The starting design was a nanobody directed at a DUF218 domain-containing protein from Pseudoalteromonas. All structures and binding effects described here were computed, not measured.

Target sequence: MVVVLGAPNDRFGKLSDIARARGEYAAELYHRLSSQGQTHVLCTGGFGEHFNQSPWAHSALQQQYLITQGVERKALLAPTMSRFTFEDALLSQPVLASHAKACLHIVTSGFHLARVASIFDALYSQYRRTYHGCKTPVSACQYQALLVHERKVMARELCNIAAWRAGN

Starting nanobody, numbered sequentially rather than by an antibody scheme: QVQLVESGGGLVQPGGSLRLSCAASGFTFSDYGFNWYRQVPGQGLEWVTSITTSGKTYYADSVKGRFTVSRDNPKSTVSLQMNSLKPEDTGVYYCMAVHEYYVGNEHWGQGTQVTVSS

A model of the two together, with the target as the first chain:
Amino acid sequence: MVVVLGAPNDRFGKLSDIARARGEYAAELYHRLSSQGQTHVLCTGGFGEHFNQSPWAHSALQQQYLITQGVERKALLAPTMSRFTFEDALLSQPVLASHAKACLHIVTSGFHLARVASIFDALYSQYRRTYHGCKTPVSACQYQALLVHERKVMARELCNIAAWRAGN
Amino acid sequence: QVQLVESGGGLVQPGGSLRLSCAASGFTFSDYGFNWYRQVPGQGLEWVTSITTSGKTYYADSVKGRFTVSRDNPKSTVSLQMNSLKPEDTGVYYCMAVHEYYVGNEHWGQGTQVTVSS
């Protein structure tokens, strides 16, 4: 099972360089895994003012991109309409429940790995998980800004996880 | 009036070679990735190879090292060079164009028969 986490696209539906890098990594991983057995792909991401203002859900755009790279349509699971990283994990639970024995290969960017792992470790503790941080095709300056942002939001995310645990 | 026309199929002996061509018209060729699929009698469609808008290639394990996909954007054609052909490569080969980002936008050719038989 490959889970591809959403990233921004423009208002015309063109994936950002970050989103394309995740899609390309996921397609290569899918081809390696599918040579050993049936492999499915779950794409995440819906709509959002700073994320996706196009006519299509981000997950649908990523699915279209994966098809250009030979991911078969029948391998694509029903996408999730998540607005942010915690929802990527939460809204994927019903879709992934029908594949409960699968190892989850979670694809994101290297800068985002720590926060993604914290969320998925909490919500998917019963699954075997492998986290993949693809290379981020941005300048060193941009990459440091992404790392600074991840550090700033991590405390809030740990609070979100704790609140979810209290309500479950 | 989008068209994809496959050609170059035929009968060939095991170990032989064929070159398939897919001629595209009616859309902006450079905005599309291309897939080759094959239909074996009694089986569903099988993915064979892909070439992206940027020219990156992917191959099914059953054809790696034997098949090479390429695209010629000025001529609006995709080619599939098939070497060391085996009887299990027999089938109808379809070219499929998929838009990089217009969701659901895909086009299929009519197919060309490849028969590998002694």

The binder's CDR3 lay along the target helix spanning Ala60 to Gln69, with the backbones of binder residues 99, 102, 104 and 105 hydrogen-bonded to target Gln64. At the edges of this loop, Tyr101 rested against target Gly13 and Glu106 formed a salt bridge with target Arg73. The binder's Asn35, Trp47, Ser50 and Tyr58 gathered around the end of the helix, near target Ile67 to Gly70. This design was the first reference, the best so far against which each candidate was compared.

## Candidate 1: Tyr101 to Leu

Tyr101 to Leu, in CDR3, made the binder bind far worse in the prediction. The tyrosine had lain against target Gly13, and with leucine no reliable placement emerged. A flat ring may suit the exposed backbone of a glycine better than a branched side chain does.

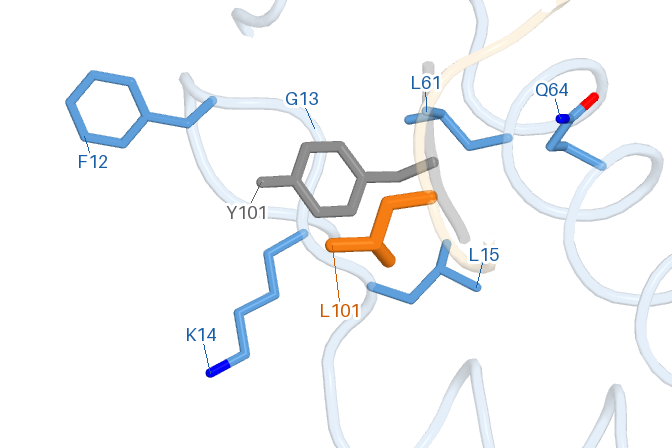
Binder Tyr101 to Leu near target Gly13 and Lys14, with the old side chain gray, the new one orange and target residues blue. Only one of the repeated predictions is pictured each time, with dashes for its possible hydrogen bonds; the text counts only contacts that most of the models share.

## Candidate 2: Tyr101 to Asn

Tyr101 to Asn, computed against the reference, was strongly negative for binding. The complex was again too uncertain to interpret. Neither a hydrophobic nor a small polar residue had replaced the ring, which suggested that its broad surface mattered.

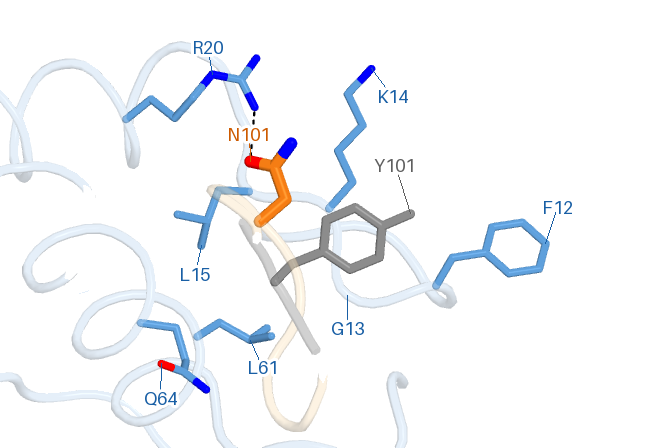
Binder Tyr101 to Asn near target Phe12, Gly13 and Lys14.

## Candidate 3: Val103 to Pro

According to the prediction, Val103 to Pro made the binder better at holding the target. Valine had touched target Trp56, Ala60 and Leu61; proline met Leu15, Leu61 and Gln64 as the binder repositioned. Binder Tyr101 gained a backbone-to-backbone hydrogen bond with target Leu15 and contact with Arg20, while binder Tyr102 reached target Lys14. Some contacts of the binder's Asn35, Trp47 and Ser50 were lost. Proline may have stiffened CDR3 in a useful shape while keeping it hydrophobic. This candidate became the reference.

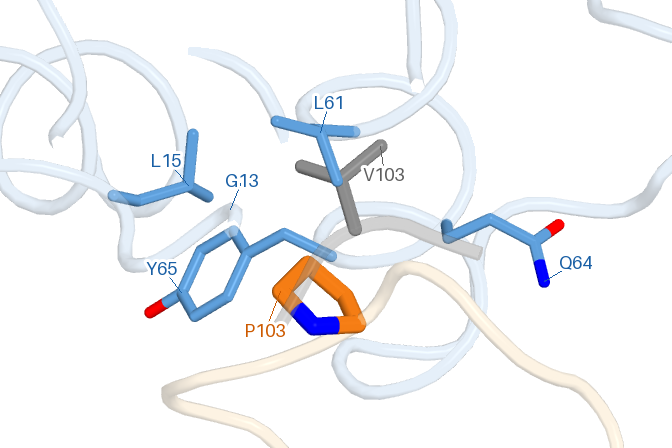
Binder Val103 to Pro, overlaid near target Leu15, Leu61 and Gln64.

## Candidate 4: Lys56 to His

With Lys56 to His, in CDR2, predicted binding dropped sharply. In the reference, the lysine formed a salt bridge with target Glu28. The candidate had no dependable binding position, plausibly because histidine, shorter and mostly uncharged, could not maintain that pairing.

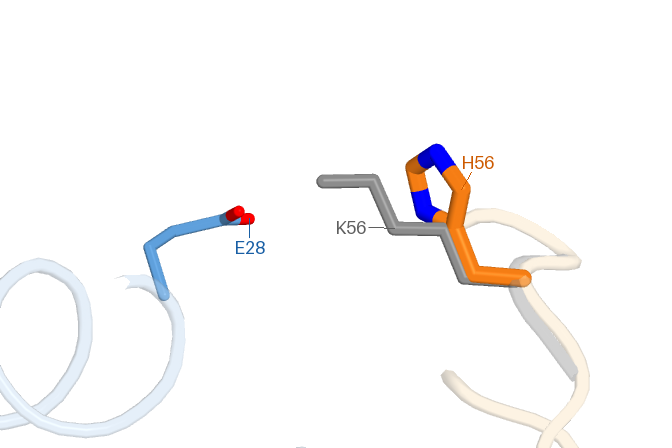
Binder Lys56 to His, overlaid near target Glu28.

## Candidate 5: Ser50 to Gln

Ser50 to Gln, in CDR2, left the modelled binding much weaker. The serine only grazed target Gly70, and the glutamine version could not be placed with confidence. The longer side chain probably lacked room against the target's backbone.

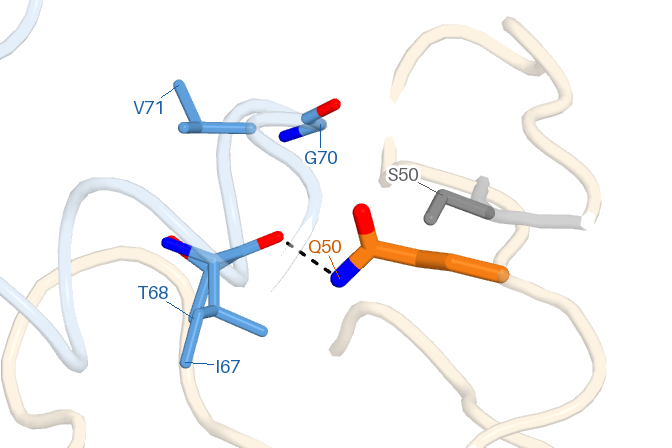
Binder Ser50 to Gln near target Ile67, Thr68 and Gly70.

## Candidate 6: Tyr58 to Phe

For Tyr58 to Phe, in CDR2, the computed outcome was heavily unfavorable. The tyrosine had leaned on target His31, Gln69 and Gly70, and removing only its hydroxyl left the complex ill-defined. A polar tip may have mattered here, although the old contacts showed no hydrogen bond to explain it.

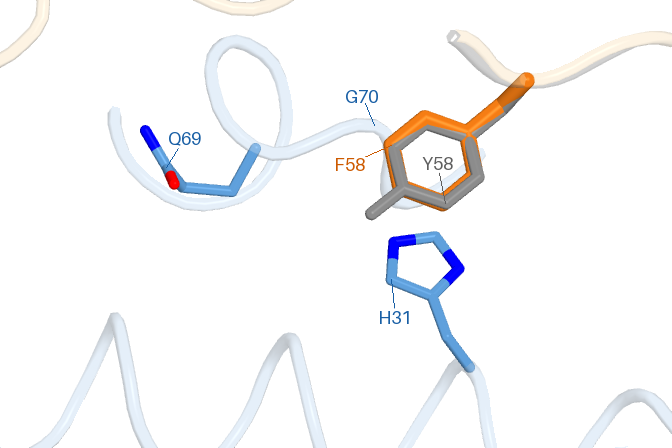
Binder Tyr58 to Phe, overlaid near target His31, Gln69 and Gly70.

## Candidate 7: Glu106 to Asn

Glu106 to Asn, in CDR3, was predicted to make the binder far worse at holding the target. The glutamate had hydrogen-bonded to target Gln64 and paired with Arg73. No credible arrangement appeared with asparagine, which has neither the charge nor the reach for that salt bridge.

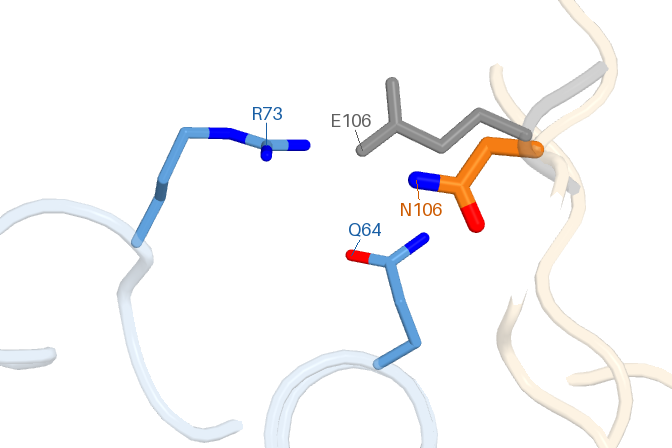
Binder Glu106 to Asn, overlaid near target Gln64 and Arg73.

## Candidate 8: Thr53 to Phe

Given Thr53 to Phe, in CDR2, expected binding fell steeply. The threonine had no persistent contact with the target, and the candidate's placement was unreliable, so the contacts did not explain the loss.

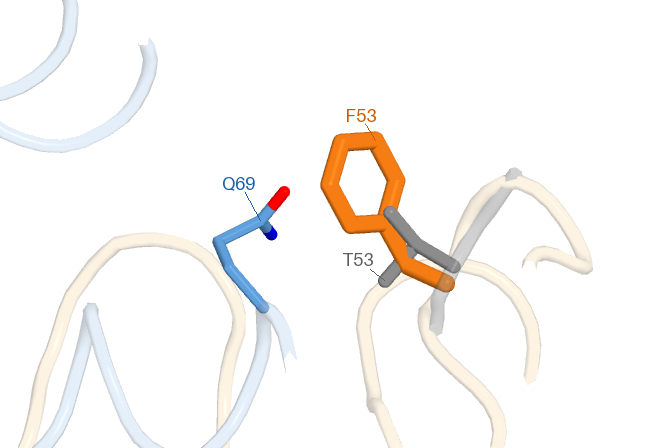
Binder Thr53 to Phe, overlaid near target Gln69.

## Candidate 9: Val98 to Gln

Val98 to Gln, in CDR3, made the modelled binder bind far less well. Valine had fitted against Gln64 and Thr68 on the target helix, whereas glutamine yielded no trustworthy complex. A longer, polar side chain was probably hard to bury in that spot.

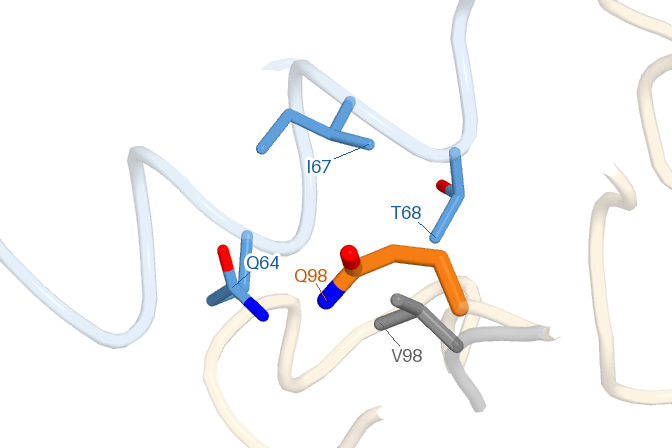
Binder Val98 to Gln, overlaid near target Gln64, Ile67 and Thr68.

## Candidate 10: Ser50 to Phe

Ser50 to Phe, computed against the reference, was very negative for binding. Where serine had brushed target Gly70, the ring left the binder without a well-defined position. As with glutamine, crowding was the likely cause.

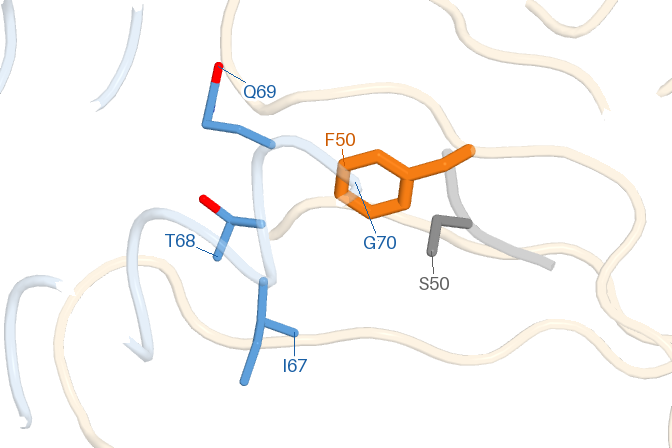
Binder Ser50 to Phe near target Thr68, Gln69 and Gly70.

## Candidate 11: Gly33 to Arg

According to the prediction, Gly33 to Arg, in CDR1, greatly loosened the binder's hold. The glycine had made only glancing contact with target Thr68, and the arginine version could not be located reliably. The nearby helix may have left no space for a long, charged side chain.

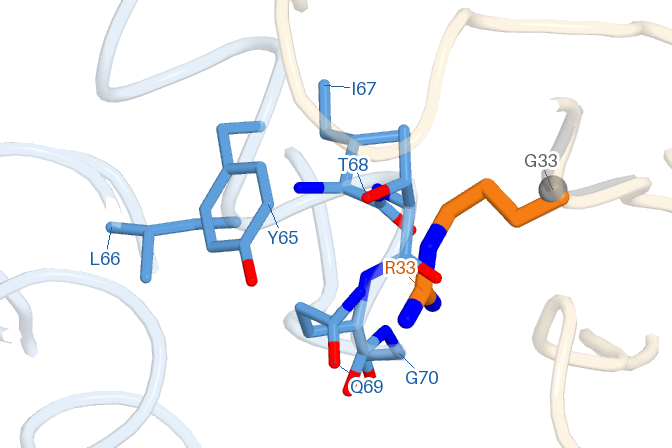
Binder Gly33 to Arg, overlaid near target Ile67, Thr68 and Gln69.

## Candidate 12: Tyr58 to Arg

With Tyr58 to Arg, predicted binding rose. In place of the ring's contacts with target His31, Gln69 and Gly70, arginine formed a salt bridge with Glu28 and hydrogen bonds to Gln69 and the backbone of Glu24. Its long, polar reach seemed to supply what phenylalanine could not.

The binder moved, restoring hydrogen bonds from its Asn35 and Ser50 to the backbones of target Ile67 and Gly70. Binder Trp47 exchanged target Glu72 for His31, and binder Thr52 left target Gln69. Binder Lys56 gave up its salt bridge, so Arg58 in effect took over target Glu28. This candidate became the reference, carrying Pro103 and Arg58.

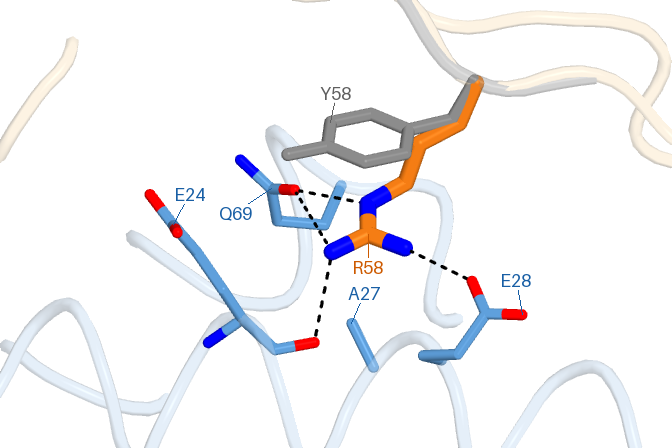
Binder Tyr58 to Arg, overlaid near target Glu24, Ala27, Glu28 and Gln69.

## Candidate 13: Glu106 to Asp

Glu106 to Asp made the binder bind worse in the model. Aspartate kept the salt bridge with target Arg73, and binder Glu100 gained contact with target Tyr65 and Thr68. However, binder Pro103 left target Leu61, and the backbone of binder Asn105 lost its hydrogen bond to target Gln64. The shorter acid may have pulled the loop out of place to reach its partner.

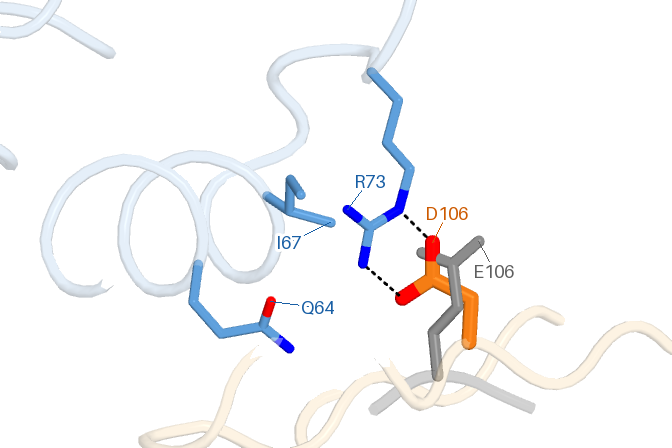
Binder Glu106 to Asp near target Gln64, Ile67 and Arg73.

## Candidate 14: Ser50 to Ala

For Ser50 to Ala, the computed outcome was positive for binding. Serine had touched target Gln69 and hydrogen-bonded to the backbone of Gly70; alanine merely skimmed Thr68, Gln69 and Gly70. Meanwhile, binder Trp47 regained target Glu72 and binder Arg58 reached target Ala27. Taken with the glutamine and phenylalanine results, this suggested that smallness counted for more here than a hydrogen bond. Ala50 joined Pro103 and Arg58 in the new reference.

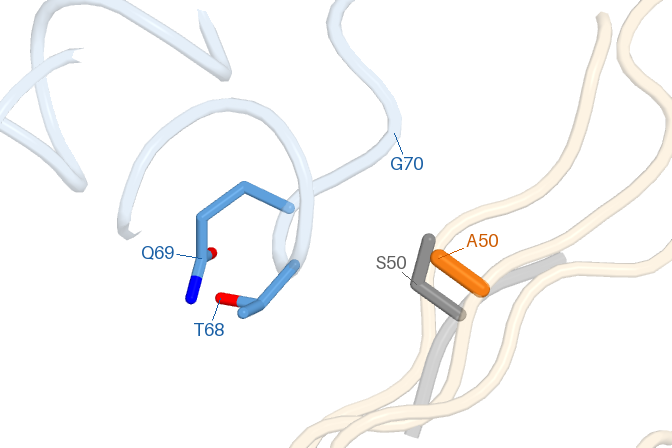
Binder Ser50 to Ala near target Thr68, Gln69 and Gly70.

## Candidate 15: Glu106 to Asp

Glu106 to Asp, now alongside Ala50, was predicted to weaken the binder's hold. The salt bridge with target Arg73 survived, but the backbones of binder Gly104 and Asn105 both lost their hydrogen bonds to target Gln64. The repeated loss at Asn105 supported the idea that length mattered as well as charge.

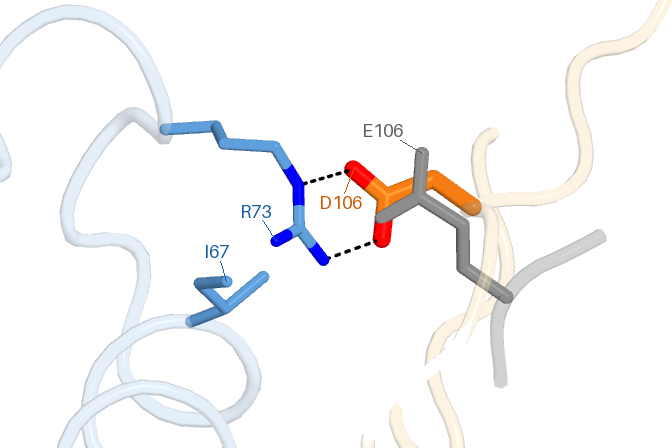
Binder Glu106 to Asp near target Ile67 and Arg73.

## Candidate 16: Tyr101 to Lys

Given Tyr101 to Lys, expected binding dropped. The tyrosine had covered target Gly13 and Lys14. Lysine still touched Gly13 and added a hydrogen bond to the backbone of target Phe12, but no longer met Lys14. The new bond apparently did not make up for the ring's surface.

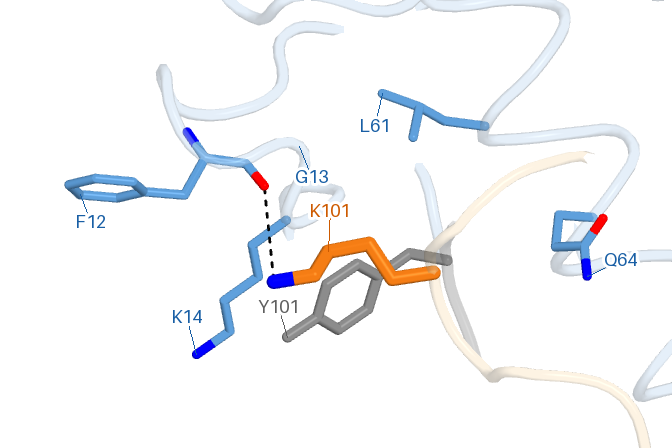
Binder Tyr101 to Lys near target Phe12, Gly13 and Lys14.

## Candidate 17: Tyr102 to Arg

Tyr102 to Arg, in CDR3, left modelled binding about the same. Arginine lost the ring's contact with target Trp56 but kept the backbone hydrogen bond to Gln64, and binder Tyr101 gained contact with target Phe12. Either that gain offset the loss, or the backbone did most of the work here. The reference kept Tyr102.

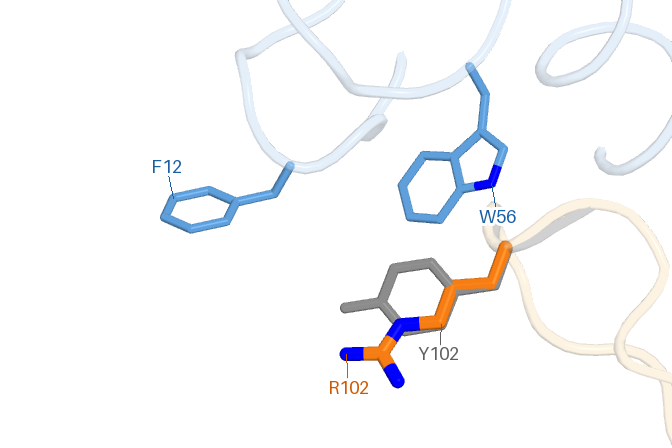
Binder Tyr102 to Arg near target Phe12 and Trp56.

## The final design and the target's preferences

The best design combined Val103 to Pro, Tyr58 to Arg and Ser50 to Ala. It was predicted to bind far better than the start, with a confidently modelled interface.

Final sequence: QVQLVESGGGLVQPGGSLRLSCAASGFTFSDYGFNWYRQVPGQGLEWVTAITTSGKTRYADSVKGRFTVSRDNPKSTVSLQMNSLKPEDTGVYYCMAVHEYYPGNEHWGQGTQVTVSS

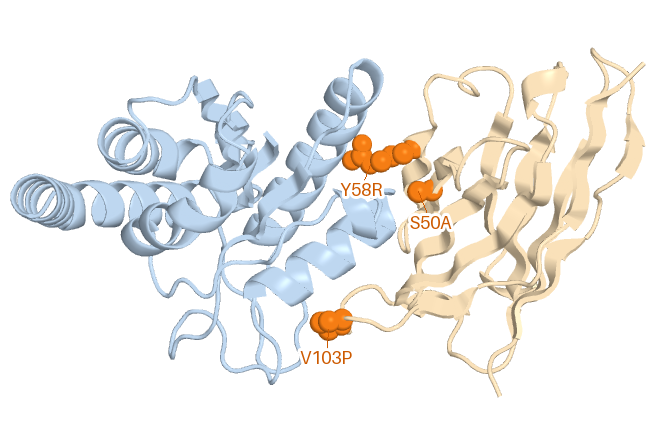
The whole final complex, with the target pale blue, the binder pale orange and the substituted side chains Ala50, Arg58 and Pro103 as orange spheres.

The predictions favored a CDR3 whose backbone wrapped target Gln64, with compact hydrophobic residues against the helix: Val98 beside target Ile67 and Thr68, and Pro103 beside target Trp56, Ala60 and Leu61. They favored tyrosine at binder position 101 over the target's Gly13 loop, while position 102 accepted either tyrosine or arginine. On either flank they favored long, charged side chains, with binder Arg58 meeting target Glu28 and binder Glu106 meeting target Arg73. Near the end of the helix, small residues at binder positions 33 and 50 fared best, alongside the untested Asn35, Tyr37 and Trp47.

In the binder, the predictions disfavored bulk at 33, 50 or 53, glutamine at 98, phenylalanine at 58, loss of the ring at 101, and a shorter or neutral residue at 106. Histidine at 56 was also disfavored, though it was tried only while Lys56 was still the partner of target Glu28.